# Computed effects of substitutions in a minibinder against the RNA polymerase alpha subunit C-terminal domain

The target was the RNA polymerase alpha subunit C-terminal domain-containing protein of *Desulfitobacterium metallireducens*; the sequence shown may be one domain of it.

Target sequence: MGLVEEDNEWEESCSMVIEGKATRFICDLCQKEYSTREAAEKCQEWCQRFVDSPNLTNLKLSPRVFNALYRAKIYTVSDLKKHSEEELLVIEGFGRKSVLEVREKLKQYEEVL

Starting minibinder: SAYREILKLLEKYNPEAAKRWEDYAEEYDEEDEEDVRELLEDLAFYAKINGFRDVYEAAKKEL

Structures and effects alike were computed from models and interface scores; none was measured by experiment.

The target site combined helical residues Trp46, Thr57, Pro63, Arg64, Phe66, Asn67, Tyr70 and Arg71 with loop residues Lys60 and Leu61. It therefore offered both greasy or aromatic surface and positive charge. The binder met it mainly through helices 2 and 3. On helix 2, Glu16 formed a salt bridge with target Lys60, Arg20 reached the backbone of Leu61, and Trp21 and Tyr24 covered Pro63. On helix 3, Asp42 engaged Asn67 and Arg71, Phe45 lay against Asn67, Tyr70 and Arg71, and Tyr46 and Ile49 contacted Phe66. Each mutant below was compared with the reference, meaning the best design so far.

## 1. p.Tyr46Ser

Mutant p.Tyr46Ser was annotated as strongly affinity-lowering, by prediction, and the starting design stayed the reference. Binder Tyr46, on helix 3, had rested against target Phe66. With serine there, the model did not settle on a reliable placement, so no replacement contact can be described. Serine is small and polar, and the loss of aromatic surface facing Phe66 probably contributed.

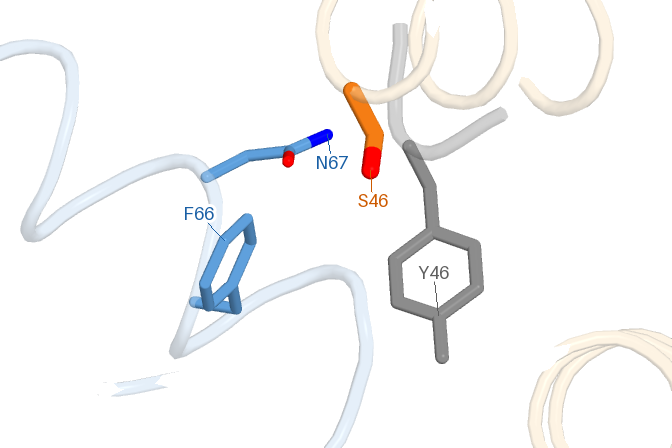
Close-up of p.Tyr46Ser, with the old side chain in gray, the new one in orange and target residues Phe66 and Asn67 in blue. Each close-up shows one of several predicted models, with close polar atoms joined by dashes; the discussion ignores those that don't recur across predictions.

## 2. p.Arg20Tyr

Per the modelling, p.Arg20Tyr appeared to compromise binding severely, and the reference was unchanged. Arg20, on helix 2, had lain along target Lys60 while its side chain hydrogen-bonded to the backbone of Leu61. The tyrosine mutant gave no dependable pose. Tyrosine is bulky but uncharged, and it may not have replaced arginine's long, polar reach to the loop.

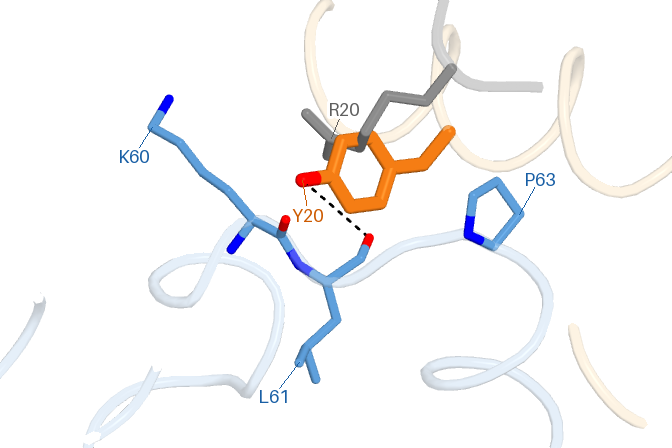
Close-up of p.Arg20Tyr, with target residues Lys60, Leu61 and Pro63.

## 3. p.Phe45Thr

The predicted effect of p.Phe45Thr on binding, judged against the reference, was a large reduction, and the substitution was dropped. Phe45, on helix 3, had covered target Asn67, Tyr70 and Arg71. The model of the threonine mutant was too uncertain to assign contacts. Threonine is much smaller and not aromatic, so it probably could not fill the same space.

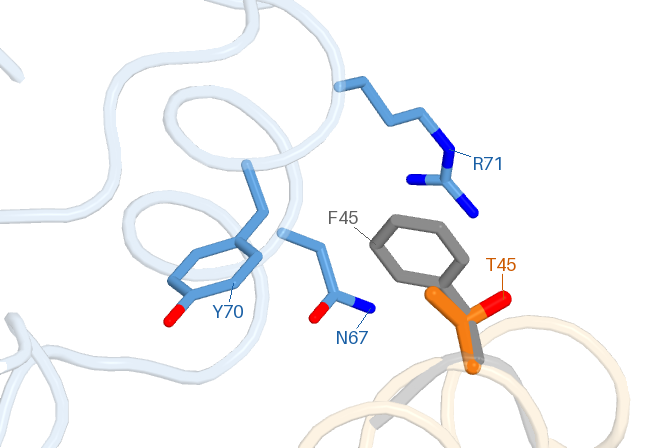
Close-up of p.Phe45Thr, laid onto the earlier design's pose, with target residues Asn67, Tyr70 and Arg71.

## 4. p.Asn50Met

Probably, p.Asn50Met left the binder binding the target much more tightly, according to the prediction; this mutant became the new reference. Asn50, on helix 3, had been only marginally in touch with target Thr57 and Phe66. Methionine made a firm contact with Thr57. The likely reason is that a longer, greasier side chain suited this edge of the site better than a short polar one.

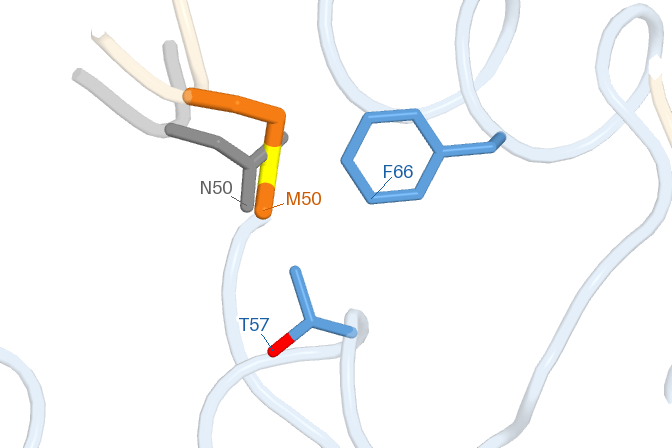
Close-up of p.Asn50Met, with target residues Thr57 and Phe66.

## 5. p.Arg4Met

Mutant p.Arg4Met was annotated as affinity-preserving, again by prediction, and the reference carrying Met50 was kept. Residue 4 lies on helix 1 of the binder. Neither arginine nor methionine held a lasting contact with the target. That absence fits the neutral result: exchanging charge for a greasy side chain mattered little where the target was out of reach.

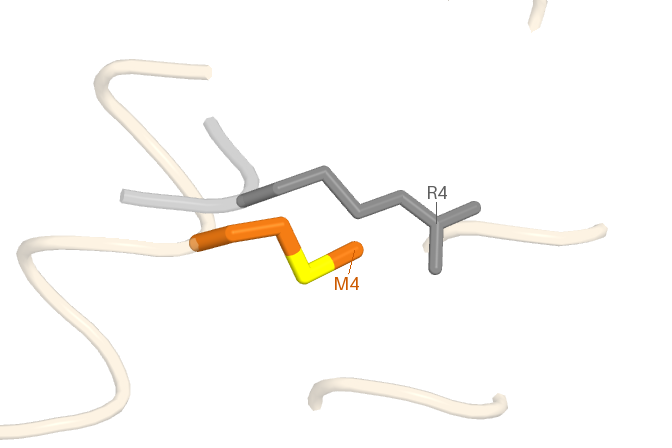
Close-up of p.Arg4Met, where no target residue is close enough to be drawn.

## 6. p.Trp21Tyr

Per the modelling, p.Trp21Tyr appeared to compromise binding severely, and Trp21 was retained. This helix 2 residue had sat against target Pro63, and tyrosine still did so. The contact was therefore kept in kind, though perhaps not in extent. Tyrosine is smaller than tryptophan, and the reduced surface may explain part of the loss; the listed contacts alone do not account for its size.

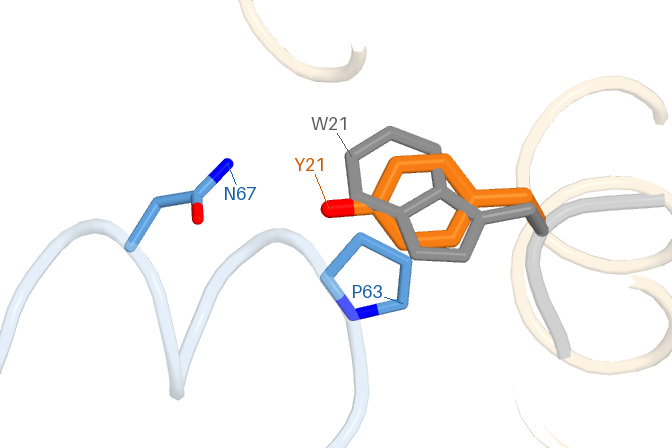
Close-up of p.Trp21Tyr, with the old binder laid onto the new pose and target residues Pro63 and Asn67.

## 7. p.Glu16Asp

The predicted effect of p.Glu16Asp on binding, judged against the reference, was neutral, and the reference was not replaced. Glu16, on helix 2, had both lain against target Lys60 and formed a salt bridge with it. Aspartate, one carbon shorter, gave up the wider contact but kept the salt bridge. Preserving the negative charge opposite lysine was probably enough.

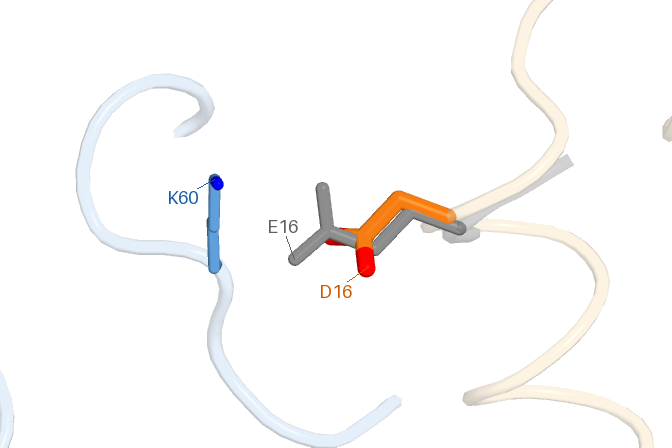
Close-up of p.Glu16Asp, with target residue Lys60.

## 8. p.Trp21Val

Probably, p.Trp21Val left the binder binding the target much less tightly, on the computed evidence, and Trp21 again stayed in place. Valine still touched target Pro63, but the surroundings changed. Binder Arg20 gained contacts with Ser62 and Glu101, and Tyr46 reached Pro63, while Tyr24 lost Pro63 and Glu27 lost its salt bridge with Arg64. As with tyrosine, a smaller side chain than tryptophan was predicted to be costly, and the new contacts did not compensate.

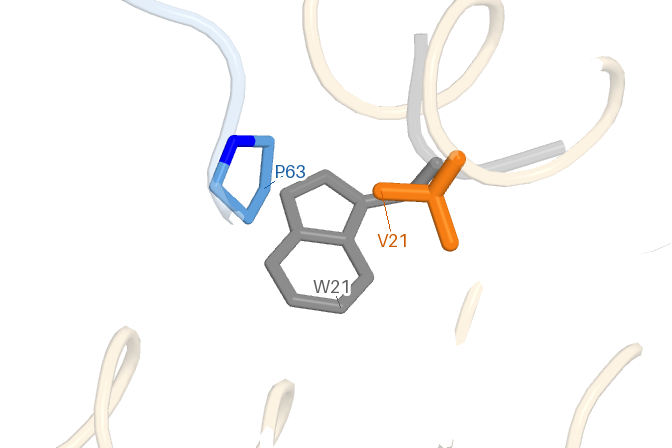
Close-up of p.Trp21Val, with the old binder laid onto the new pose and target residue Pro63.

## 9. p.Phe45Leu

Mutant p.Phe45Leu was annotated as strongly affinity-lowering in the prediction, and the reference stood. Phe45 had covered target Asn67, Tyr70 and Arg71; leucine held only Asn67. The hydrogen bond from Arg20 to the backbone of Leu61 also disappeared. Leucine is greasy but not aromatic, which suggests that greasiness alone did not meet the need here.

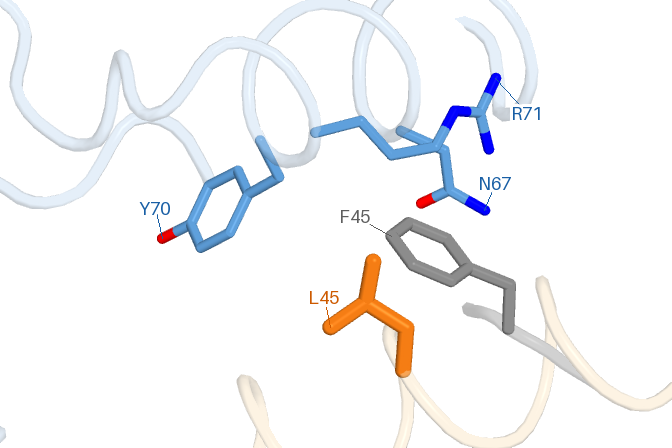
Close-up of p.Phe45Leu, with target residues Asn67, Tyr70 and Arg71.

## 10. p.Glu16Ile

Per the modelling, p.Glu16Ile appeared to compromise binding plainly, though not drastically, and Glu16 was kept. Isoleucine held no lasting contact with the target, so both the salt bridge and the packing against Lys60 were lost. An uncharged side chain cannot pair with lysine's positive charge. This agrees with the neutral prediction for aspartate, which kept that pairing.

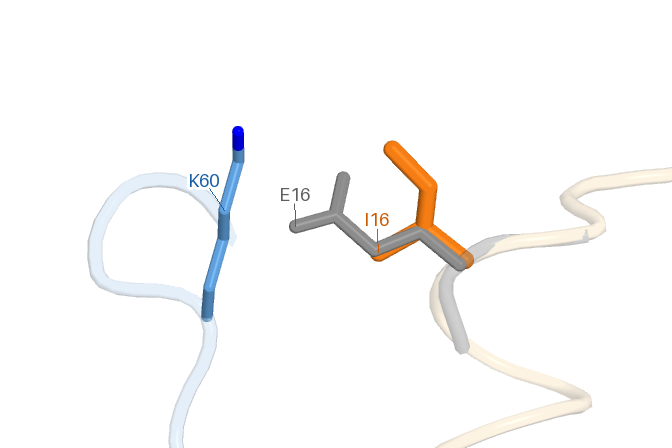
Close-up of p.Glu16Ile, with target residue Lys60.

## 11. p.Asp42Pro

The predicted effect of p.Asp42Pro on binding, judged against the reference, was a large reduction, and proline was not adopted. Asp42, on helix 3, had hydrogen-bonded to target Asn67 through its backbone and formed a salt bridge with Arg71. The proline mutant yielded no trustworthy placement. Proline carries no charge and often disturbs helices, so either interaction, or the helix itself, may have suffered.

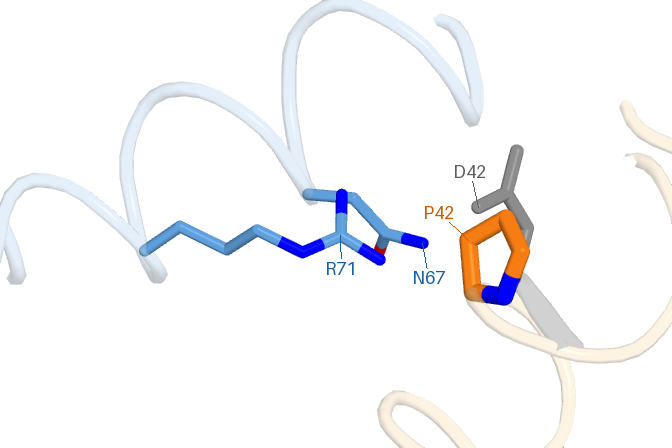
Close-up of p.Asp42Pro, laid onto the earlier design's pose, with target residues Asn67 and Arg71.

## 12. p.Asp42Asn

Probably, p.Asp42Asn left the binder binding the target just as tightly, by the model's estimate; the reference kept Asp42. Asparagine retained the backbone hydrogen bond to target Asn67 and exchanged the salt bridge with Arg71 for a hydrogen bond. A polar, uncharged side chain thus seemed sufficient, and the full negative charge was apparently not essential.

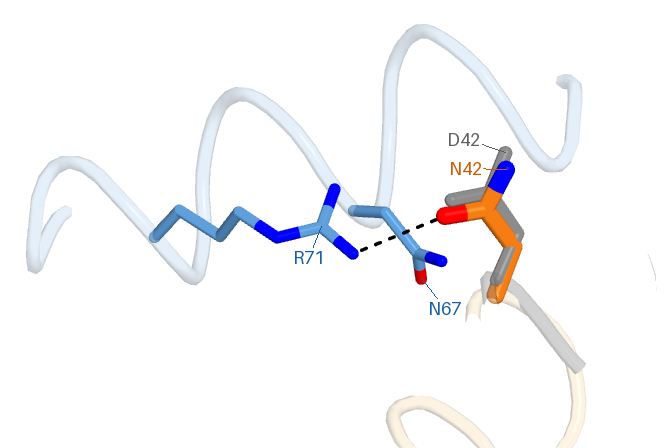
Close-up of p.Asp42Asn, with target residues Asn67 and Arg71.

## 13. p.Ile49Asn

Mutant p.Ile49Asn was annotated as affinity-enhancing, a plain predicted gain, and it became the new reference, now carrying Asn49 and Met50. Ile49, on helix 3, had touched target Phe66 and Tyr70; asparagine kept only Tyr70. Meanwhile, neighbouring Met50 added contacts with Phe66 and Tyr70 to its existing one with Thr57. The gain may reflect this better use of Met50 rather than any stronger contact by Asn49 itself.

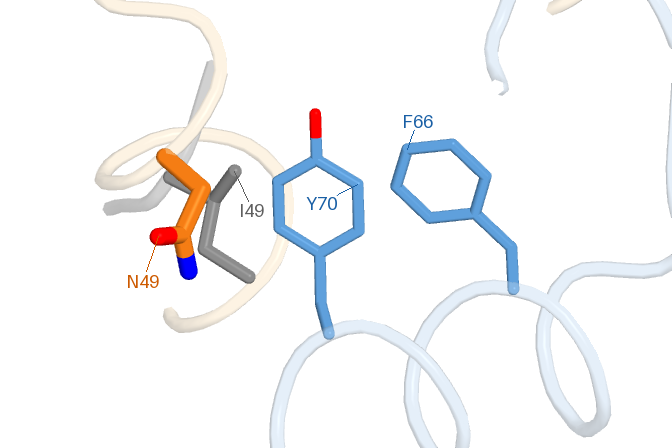
Close-up of p.Ile49Asn, with target residues Phe66 and Tyr70.

## 14. p.Phe45Met

Per the modelling, p.Phe45Met appeared to compromise binding severely, and the new reference remained. Phe45 still covered target Asn67, Tyr70 and Arg71 in that reference, whereas the methionine mutant had no reliable pose. Methionine is sizeable and greasy but lacks an aromatic ring, the feature also missing from the threonine and leucine mutants.

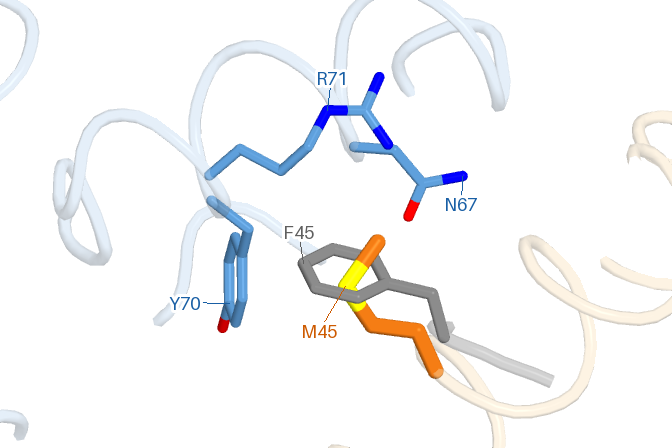
Close-up of p.Phe45Met, with target residues Asn67, Tyr70 and Arg71.

## 15. p.Tyr46His

The predicted effect of p.Tyr46His on binding, judged against the reference, was a large reduction, and Tyr46 was retained. Histidine still contacted target Phe66, but the binder's pose shifted. Histidine is aromatic yet smaller and more polar than tyrosine, and may have filled the position less well. The surviving contact does not by itself explain the loss.

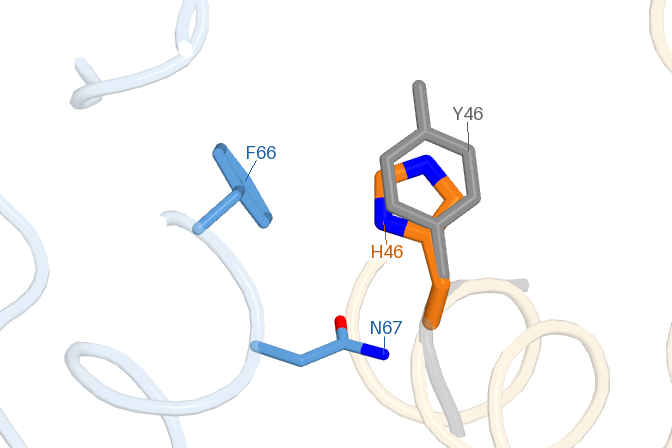
Close-up of p.Tyr46His, with target residues Phe66 and Asn67.

## 16. p.Arg20His

Probably, p.Arg20His left the binder binding the target less tightly, a plain loss in the prediction, and Arg20 stayed. Histidine left Lys60 and the Leu61 backbone for target Ser62 and Pro63. Tyr46 gained Pro63 and Asn49 gained Phe66, but Glu16 lost its salt bridge with Lys60, Tyr24 lost Pro63 and Met50 lost Tyr70. Histidine's shorter side chain probably could not keep arginine's contacts.

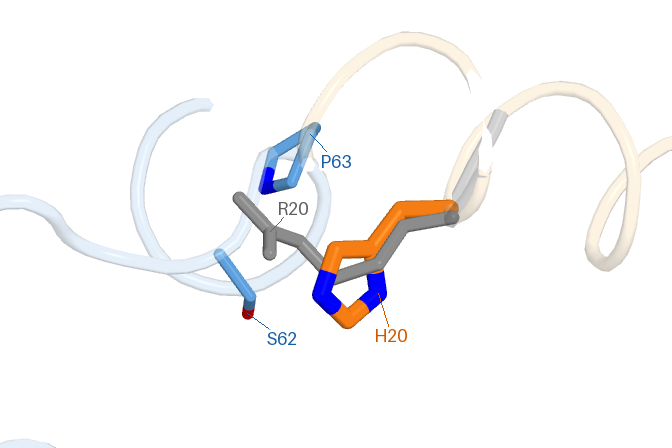
Close-up of p.Arg20His, with the old binder laid onto the new pose and target residues Ser62 and Pro63.

## 17. p.Tyr46Phe

Mutant p.Tyr46Phe was annotated as affinity-lowering, a plain predicted loss, and the reference was unchanged. Phenylalanine kept the aromatic ring and the contact with target Phe66, and differed only by lacking the hydroxyl group. That group therefore seemed to matter, but the contacts do not show how.

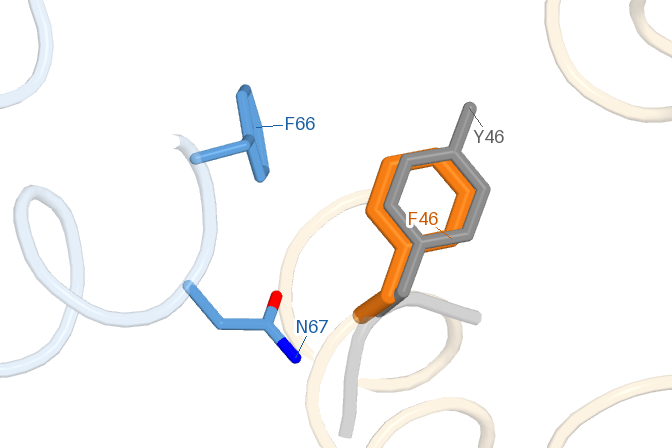
Close-up of p.Tyr46Phe, with target residues Phe66 and Asn67.

## 18. p.Phe45Leu, with Asn49 present

Per the modelling, p.Phe45Leu again appeared to compromise binding severely, this time beside Asn49 rather than Ile49, and Phe45 was kept. Leucine only grazed target Asn67 and Arg71 and lost Tyr70, and Arg20 again lost the Leu61 backbone. The change at position 49 had not made leucine acceptable, consistent with a need for an aromatic side chain.

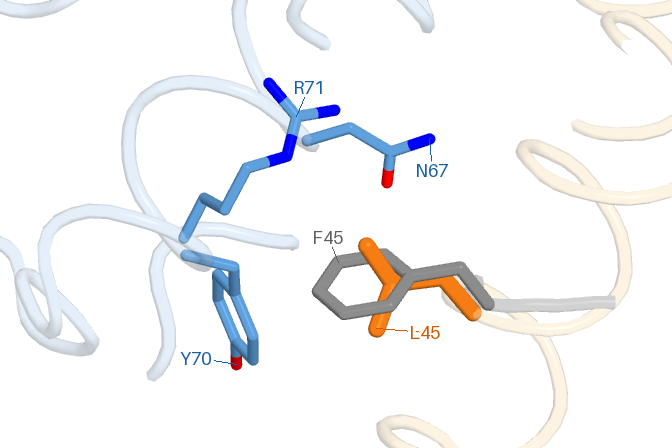
Close-up of p.Phe45Leu in the Asn49 background, with target residues Asn67, Tyr70 and Arg71.

## Overall best design and what the target favors

The overall best design combined p.Asn50Met and p.Ile49Asn, and was predicted to bind far better than the starting design.

Final minibinder: SAYREILKLLEKYNPEAAKRWEDYAEEYDEEDEEDVRELLEDLAFYAKNMGFRDVYEAAKKEL

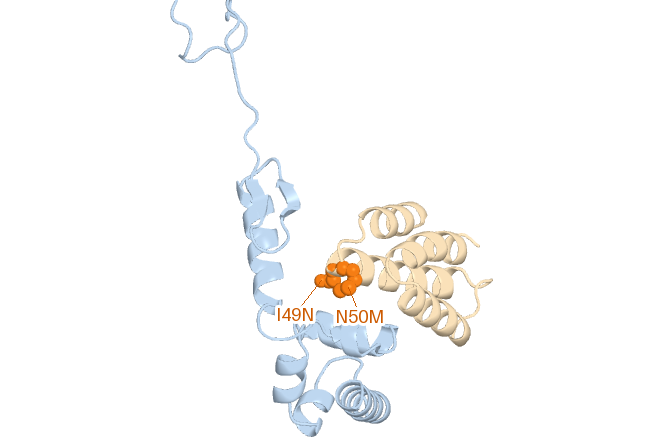
The whole final complex, with the target in pale blue, the binder in pale orange and the side chains that differ from the start as orange spheres.

The predictions favored a binder that presents large aromatic side chains from two helices, framed by matching charge. Phe45 was the clearest case: threonine, leucine and methionine were all predicted to be much worse opposite Asn67, Tyr70 and Arg71. Position 21 favored tryptophan against Pro63, since tyrosine and valine both fell far short. Position 46 favored tyrosine against Phe66; phenylalanine was the least damaging replacement, but still a loss.

Around this core, position 16 called for a negative charge facing Lys60, with glutamate and aspartate about equal. Position 20 favored arginine, which reached Lys60 and the Leu61 backbone; tyrosine and histidine did not serve. Position 42 accepted aspartate or asparagine, but proline should be avoided.

At position 50, methionine was favored over asparagine, reaching Thr57 and later Phe66 and Tyr70. Asparagine at position 49 was favored over isoleucine, though it was tested only with Met50 present, so its benefit without Met50 is unknown. Position 4 lay away from the target and offered little leverage.